Student: The target is a DNA-binding helix-turn-helix protein with this sequence: MRNNDEIVAYVDNLRKSQNMSLNELARATGLAKSSLSRYFNKTRDFPVNKVHLFAKALHTTSENILGFEPDDSKTGSTSRDENESQQADLDDDDTIFTFQGRPIPPEDLKIIRRLLKNDDDE

The starting minibinder is: SPYLVREFKRLLTRFAQYPEVSDFAIDQLEAIETGKMEKLIKENEDIENPAPKFLLRLFKAFVKALKNN

Here is the predicted structure of the unmutated complex.
């Protein structure tokens, strides 16, 4: 089993072996590029709870990245949803406003609308 | 405006609950506390993924609103 530094090194080396830029990895994982930069320069710990995003992007398994020895009876099935949608969906409908498919509380929407209105008016 | 800063930080803590942007929301909170907001914006100018792109748009609007006060 790999520690956090070993996971970072493994993921970074695997990315480089596939000629994948940091921007390309960000696109494939759906994460912000600055977050990836912080993982690889170690100013933020690698997010082990998101390892499945990296596994999918790098065409491997979470177990392989984490350095688990696979059990002989291990099914290798991923627990990722096949219908993943990473798209934001903030619409200005009169019914509901959602982010990543979840409703936005009215108090949060108020702040969002205020900020975006000022940006448009300028 | 200290009211705007408080409200935006509260908003960021809610976005920290979304895996797609959780670390990015935390980065924005840290940038507010350290005054390195423009650096974070520049690091992410070419962002393409919709969720972090939207959060960046909010952050830019917040920084602009702070400068206008």
């Amino acid at each position: 089993m790999r520690n956090n530094d070993e996971i970072v090194a493994y993921v970074d080396n695997l990315r480089k072996s596939q000629n994948m830029s940091l921007n390309e990895l960000a696109r494939a994982t759906g994460l912000a590029k600055s977050s990836l930069s912080r993982y690889f320069n170690k100013t933020r710990d690698f997010p082990v709870n998101k390892v499945h995003l990296f596994a999918k992007a790098l065409h491997t398994t979470s177990e392989n990245i984490l350095g688990f020895e696979p059990d002989d009876s291990k099914t290798g099935s991923t627990s990722r949803d096949e219908n993943e949608s990473q798209q934001a969906d903030l619409d200005d409908d009169d019914t509901i406003f959602t982010f990543q498919g979840r409703p936005i509380p009215p108090e949060d929407l108020k702040i969002i609308r205020r900020l975006l209105k000022n940006d448009d008016d300028e | 405006s200290p009211y705007l800063v408080r409200e935006f930080k509260r908003l960021l803590t809610r976005f920290a609950q979304y895996p797609e942007v959780s670390d990015f929301a935390i980065d924005q909170l840290e940038a507010i506390e350290t005054g390195k907001m423009e650096k974070l914006i520049k690091e992410n100018e070419d962002i393409e993924n919709p969720a972090p792109k939207f959060l960046l748009r909010l952050f830019k609007a917040f920084v602009k609103a702070l400068k206008n006060n």

Tutor: All the structures and binding effects discussed here are computed predictions, not laboratory measurements.

Student: What does D46Y do to the binder?

Tutor: Asp46 lies in a loop and only grazes target Asn23. The mutant is predicted to bind more weakly than the starting design, which remains our template. It has no reliable modelled pose, and so faint a contact does not explain the loss.

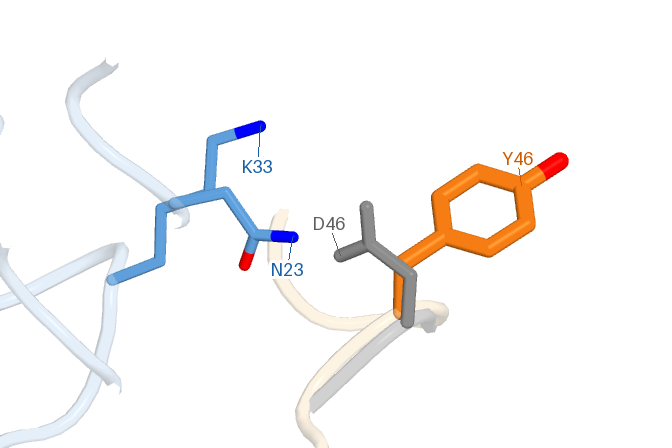
D46Y is shown near target Asn23 and Lys33, with the old side chain gray, the new one orange and target residues blue. Dashes in these pictures mark polar contacts in a single prediction; only those that persist from model to model count as bonds in the text.

Student: What about D23V with A61L?

Tutor: Asp23, in binder helix 2, hydrogen-bonds to target Tyr39, makes a backbone hydrogen bond with Arg44, rests against both and forms a salt bridge with Lys50. Binder Ala61, in helix 4, touches target Leu115 and Asp119. The pair is predicted to destabilize the complex greatly, leaving no trustworthy pose. Valine lacks the carboxylate that suits this basic patch, although either substitution could be responsible.

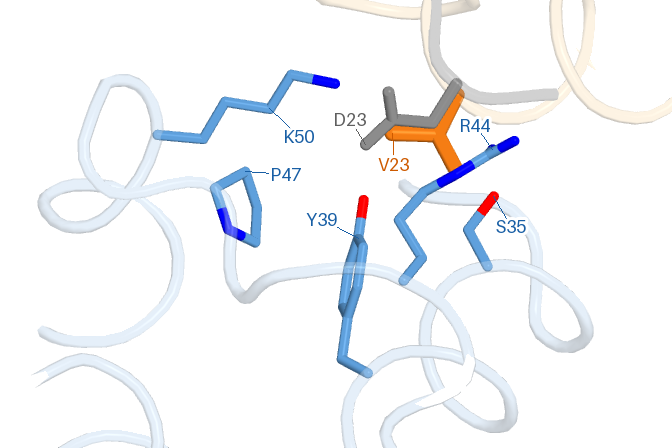
D23V is overlaid on the template's pose beside target Tyr39, Arg44 and Lys50.

Student: And D23Y with A61R?

Tutor: These replace the same aspartate by target Lys50 and alanine by target Leu115. The result is computed to be highly unfavorable, and its placement is uncertain. Lost charge at 23 or added bulk at either site may be the cause.

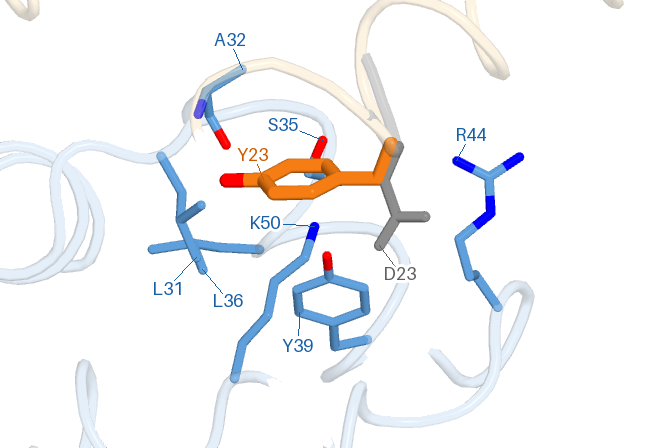
D23Y is overlaid on the template's pose among target Ser35, Tyr39, Arg44 and Lys50.

Student: How does R57W fare?

Tutor: Arg57, in helix 4, lies against target Leu116. Tryptophan is expected to hurt, and no dependable pose emerges. Perhaps a rigid ring fits here less well than a flexible, positive chain.

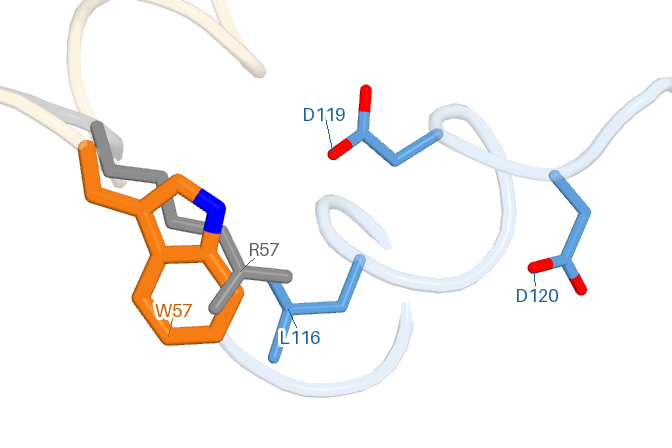
R57W appears with target Leu116, Asp119 and Asp120.

Student: What happens with A25V, A51K and R57K together?

Tutor: Ala25, in helix 2, has no consistent target contact. In helix 4, Ala51 touches target Phe99 and Gln100, while Arg57 meets target Leu116. This mutant is predicted to bind more tightly and becomes the template. Lys51 now meets target Ala88, Lys57 keeps the arginine's contact, and Val25 still has no regular partner. Binder Asp27 gains hydrogen bonds to target Ser34 and Ser35, and binder Phe24 a backbone bond to that same Ser35, though some contacts elsewhere disappear. Helix 2 may be seated better, but no single substitution can take the credit.

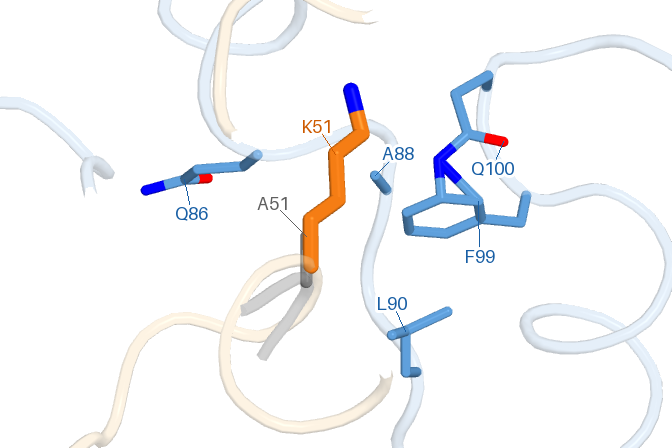
A51K is shown with target Ala88, Phe99 and Gln100.

Student: What about P19E with K36E?

Tutor: Both are loop positions. Pro19 makes a backbone hydrogen bond with target Lys50, while binder Lys36 has no lasting contact. The pair is predicted to stabilize the complex greatly and is carried forward. Glu19 retains the backbone bond, lies against target Lys50 and Leu53, and hydrogen-bonds to His52. Its reach and polarity plausibly help, though both substitutions also make the binder more negative, which may suit the target's basic patch.

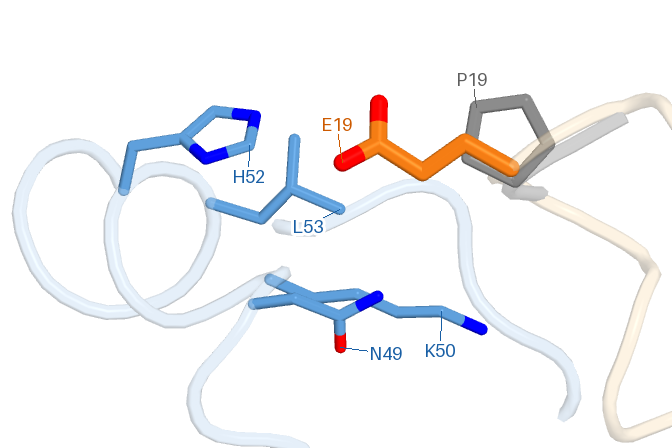
P19E is shown beside target Lys50, His52 and Leu53.

Student: What do R14S and K51P do on this template?

Tutor: Arg14, in helix 1, forms salt bridges with target Glu107 and Asp108. Binder Lys51 here rests on target Phe99 and Gln100. The mutant is predicted to bind much more weakly. Ser14 offers only a hydrogen bond to target Asp108, and Pro51 meets target Ala26 and Gly30 instead. Lost charge pairing and altered seating of helix 4 could both contribute.

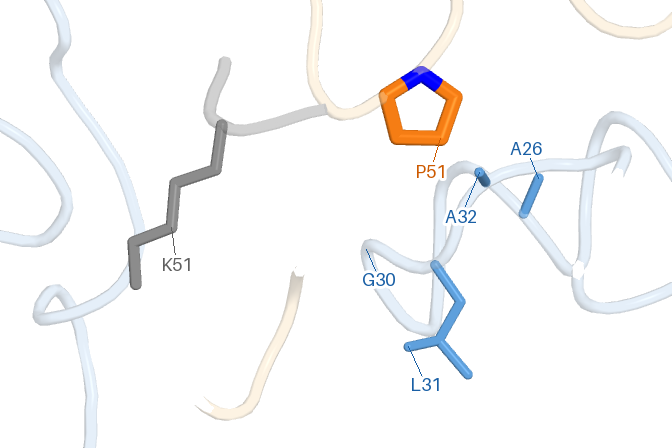
K51P appears near target Ala26 and Gly30, with the old binder overlaid on the new pose.

Student: And D27N with A61K?

Tutor: Asp27, in helix 2, hydrogen-bonds to target Ser34 and Ser35 and pairs with the charges of Arg38 and Arg44. Binder Ala61 touches target Leu115 and Asp119. The combination is expected to hurt badly and yields no reliable pose. Asparagine keeps the shape but cannot form salt bridges, a likely cost, although Lys61 may share the blame.

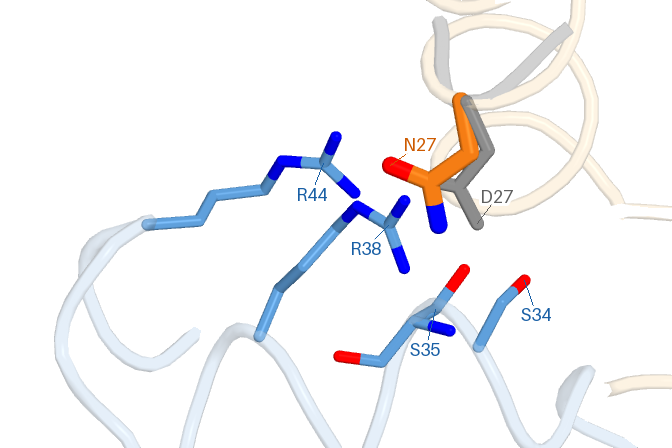
D27N is overlaid on the template's pose with target Ser34, Ser35, Arg38 and Arg44.

Student: How about E7L, D23Q and D46F?

Tutor: Glu7, in helix 1, brushes target Ile111, and Asp46 brushes target Asn23. Binder Asp23 holds target Tyr39, Arg44 and Lys50. Together the substitutions are computed to be very unfavorable, with no clear placement. Neutralizing Asp23 is the natural suspect, but an aromatic residue at 46 is already a liability in D46Y.

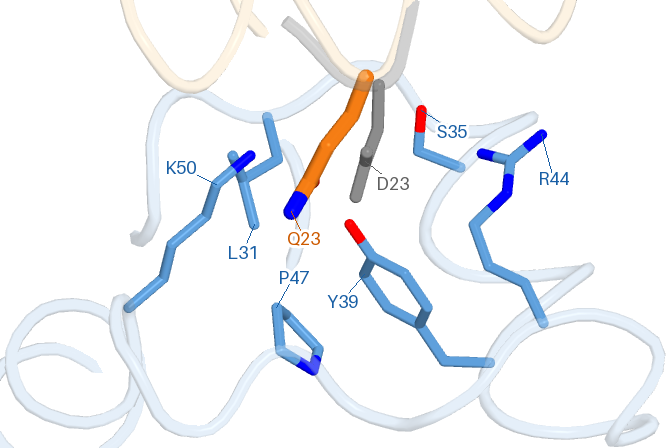
D23Q is overlaid on the template's pose near target Tyr39, Arg44 and Lys50.

Student: What comes of E20S with K51N?

Tutor: Loop residue Glu20 skims target Gly30, Leu31 and Ala32, while binder Lys51 contacts target Phe99 and Gln100. The pair is predicted to destabilize the complex severely, and the new contacts cannot be trusted. Losing negative charge might matter, as might putting a short polar amide beside an aromatic ring.

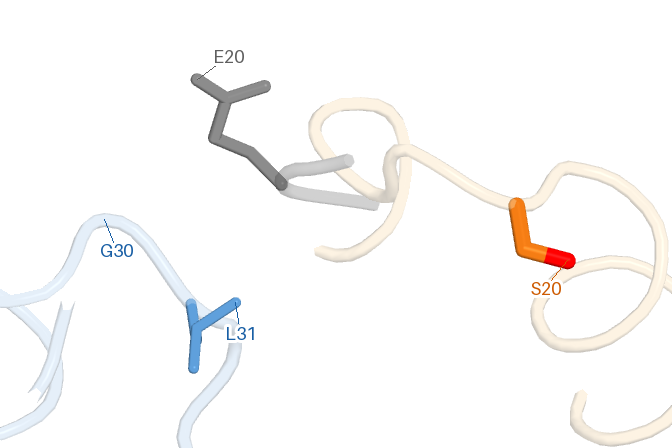
E20S is overlaid on the template's pose by target Gly30 and Leu31.

Student: What does R10N do alone?

Tutor: Arg10, in helix 1, forms a salt bridge with target Asp108. Predicted binding is essentially unchanged, so the template stays. Asn10 has no persistent partner, suggesting that the bridge is dispensable, perhaps because binder Arg14 still pairs with the same aspartate.

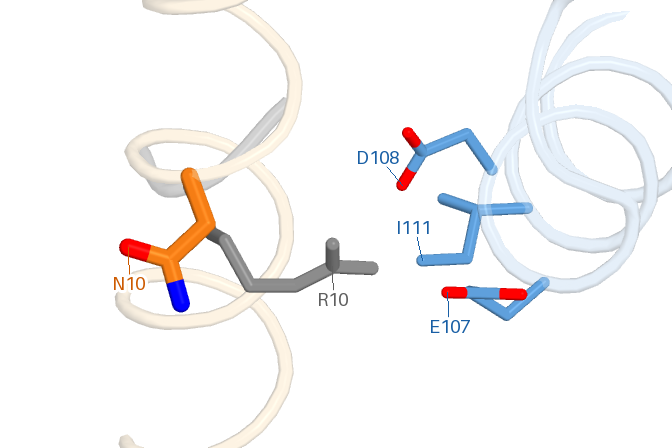
R10N is shown with target Glu107, Asp108 and Ile111.

Student: And its neighbor, L11S?

Tutor: Leu11 sits against target Asp108 and Ile112. The substitution is computed to be about neutral and is not kept. Serine makes only glancing contact, but binder Phe15 picks up target Ile104 and Ile112, which may compensate.

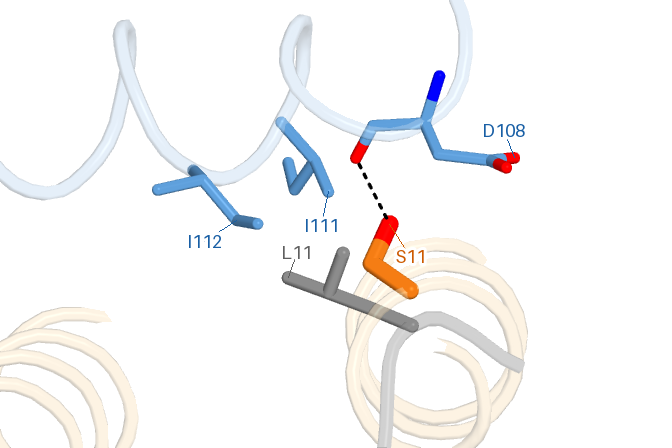
L11S appears beside target Asp108, Ile111 and Ile112.

Student: What about K51A, which restores the starting residue?

Tutor: Lys51 leans on target Phe99 and Gln100. Alanine is expected to help, and this mutant becomes the template. Ala51 keeps both partners, while binder Pro52 gains contact with target Ala32, binder Leu55 with target Phe99, and binder Glu48 forms a salt bridge with target Arg27. A small side chain probably lets its neighbors settle closer. This suggests that the earlier triple mutant owes its gain to A25V, R57K or both.

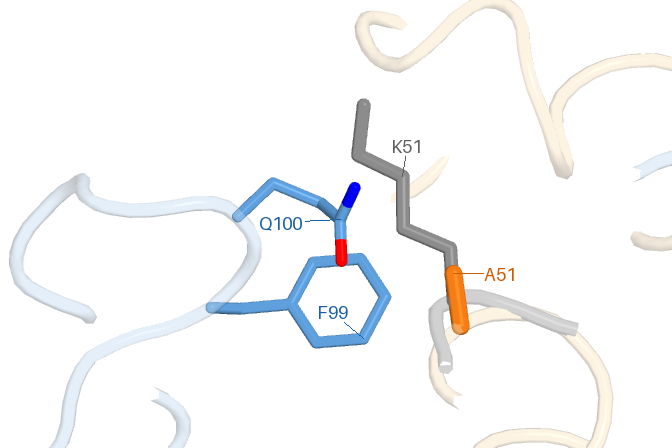
K51A is shown against target Phe99 and Gln100.

Student: How do E19P and P52I fare?

Tutor: Glu19 engages target Lys50, His52 and Leu53, and Pro52, in binder helix 4, touches target Ala32. The mutant is predicted to bind far more weakly. Pro19 keeps only the backbone bond to target Lys50, whereas Ile52 preserves the alanine contact. That fits a useful role for the glutamate side chain, without separating it from the effect of P52I.

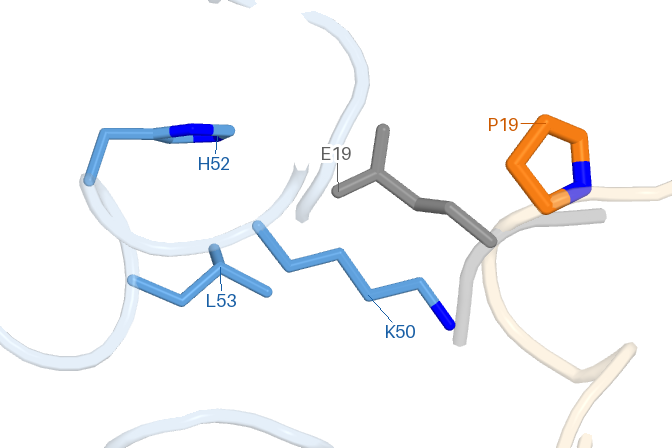
E19P appears with target Lys50, His52 and Leu53.

Student: What happens with A51I?

Tutor: Ala51 nestles against target Phe99 and Gln100. Isoleucine is computed to be strongly unfavorable. It keeps those partners and adds target Gln86, but binder Pro52 and Leu55 lose their contacts with target Ala32 and Phe99, respectively. The branched side chain probably props its neighbors away from the surface.

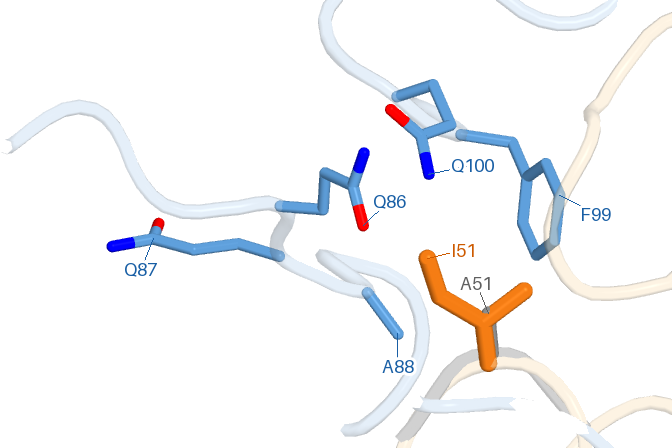
A51I is shown among target Gln86, Phe99 and Gln100.

Student: And E7R, D23N and L55V together?

Tutor: In this template, Glu7 touches target Ile111 and forms a salt bridge with Arg114. Binder Asp23 bonds to target Tyr39, Arg44 and Lys50, and binder Leu55 meets target Phe99. The mutant is predicted to destabilize the complex sharply, with no credible pose. Charge repulsion at 7, a lost salt bridge at 23 and shorter reach at 55 are all possible causes.

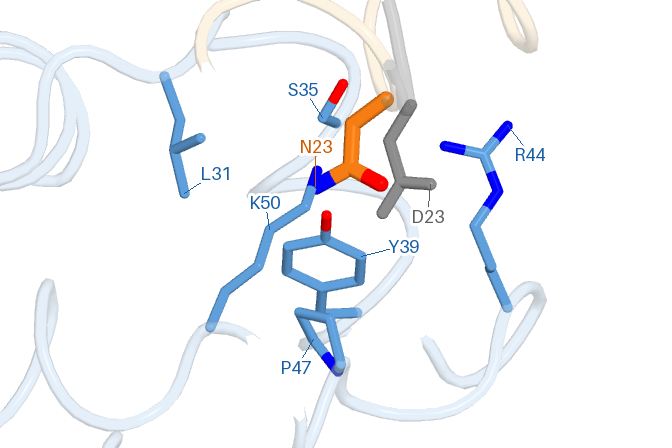
D23N is overlaid on the template's pose beside target Tyr39, Arg44 and Lys50.

Student: What does A51P do?

Tutor: It replaces the alanine lying on target Phe99 and Gln100, and is expected to hurt greatly. Pro51 instead contacts target Ala26, Arg27 and Gly30, resembling the earlier proline mutant. Its ring and restricted backbone may change how the start of helix 4 meets the target.

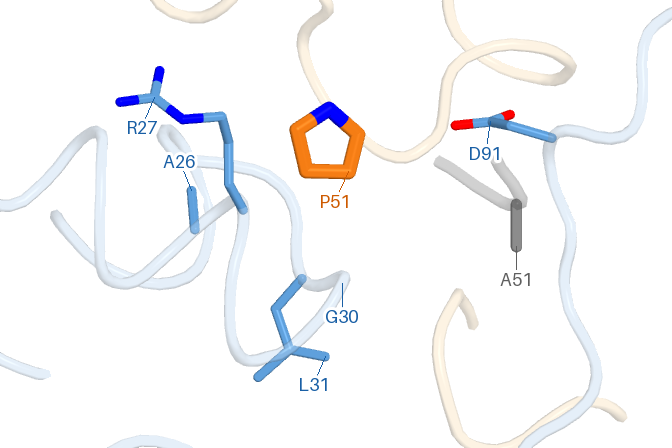
A51P appears near target Ala26, Arg27 and Gly30, with the old binder overlaid on the new pose.

Student: Which design is best overall?

Tutor: The template carrying P19E, A25V, K36E and R57K, with alanine restored at 51. It has a confidently modelled interface and is predicted to bind much more tightly than the start. Its sequence is: SPYLVREFKRLLTRFAQYEEVSDFVIDQLEAIETGEMEKLIKENEDIENPAPKFLLKLFKAFVKALKNN

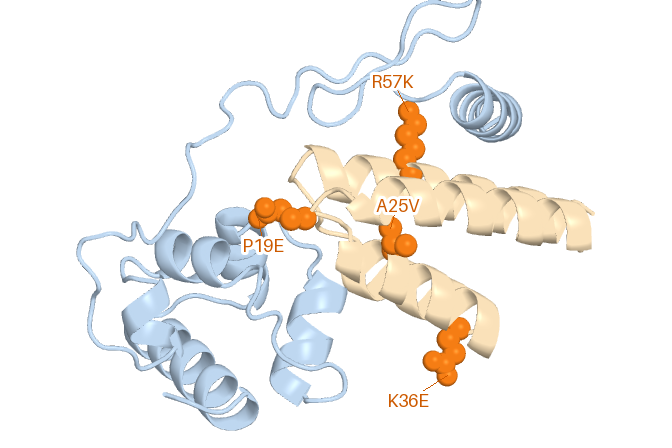
The whole final complex shows the target in pale blue and the binder in pale orange, with side chains that differ from the start as orange spheres.

Student: So what does this target want from a binder?

Tutor: The predictions favor acidic side chains facing its basic, polar patch. Binder Asp23 serves target Tyr39 and Lys50, while binder Asp27 and Glu30 pair with target Arg38 and Arg44. Glutamate at 19 extends this surface to target His52 and Leu53.

They also favor nonpolar packing, with binder Phe15, Tyr18, Phe54 and Leu55 around target Phe99, and binder Phe8, Leu58 and Ala61 along target Ile112, Leu115 and Leu116. On the binder, alanine is the best residue tried at 51, lysine is acceptable at 57, and Arg14 seems worth keeping opposite target Asp108. Binder positions 10 and 11 each tolerate a smaller polar residue.

The predictions argue against isoleucine or proline at 51, tryptophan at 57 and tyrosine at 46. Removing the charge at 19, 23 or 27, or enlarging Ala61, also looks risky, though that evidence comes only from combined substitutions.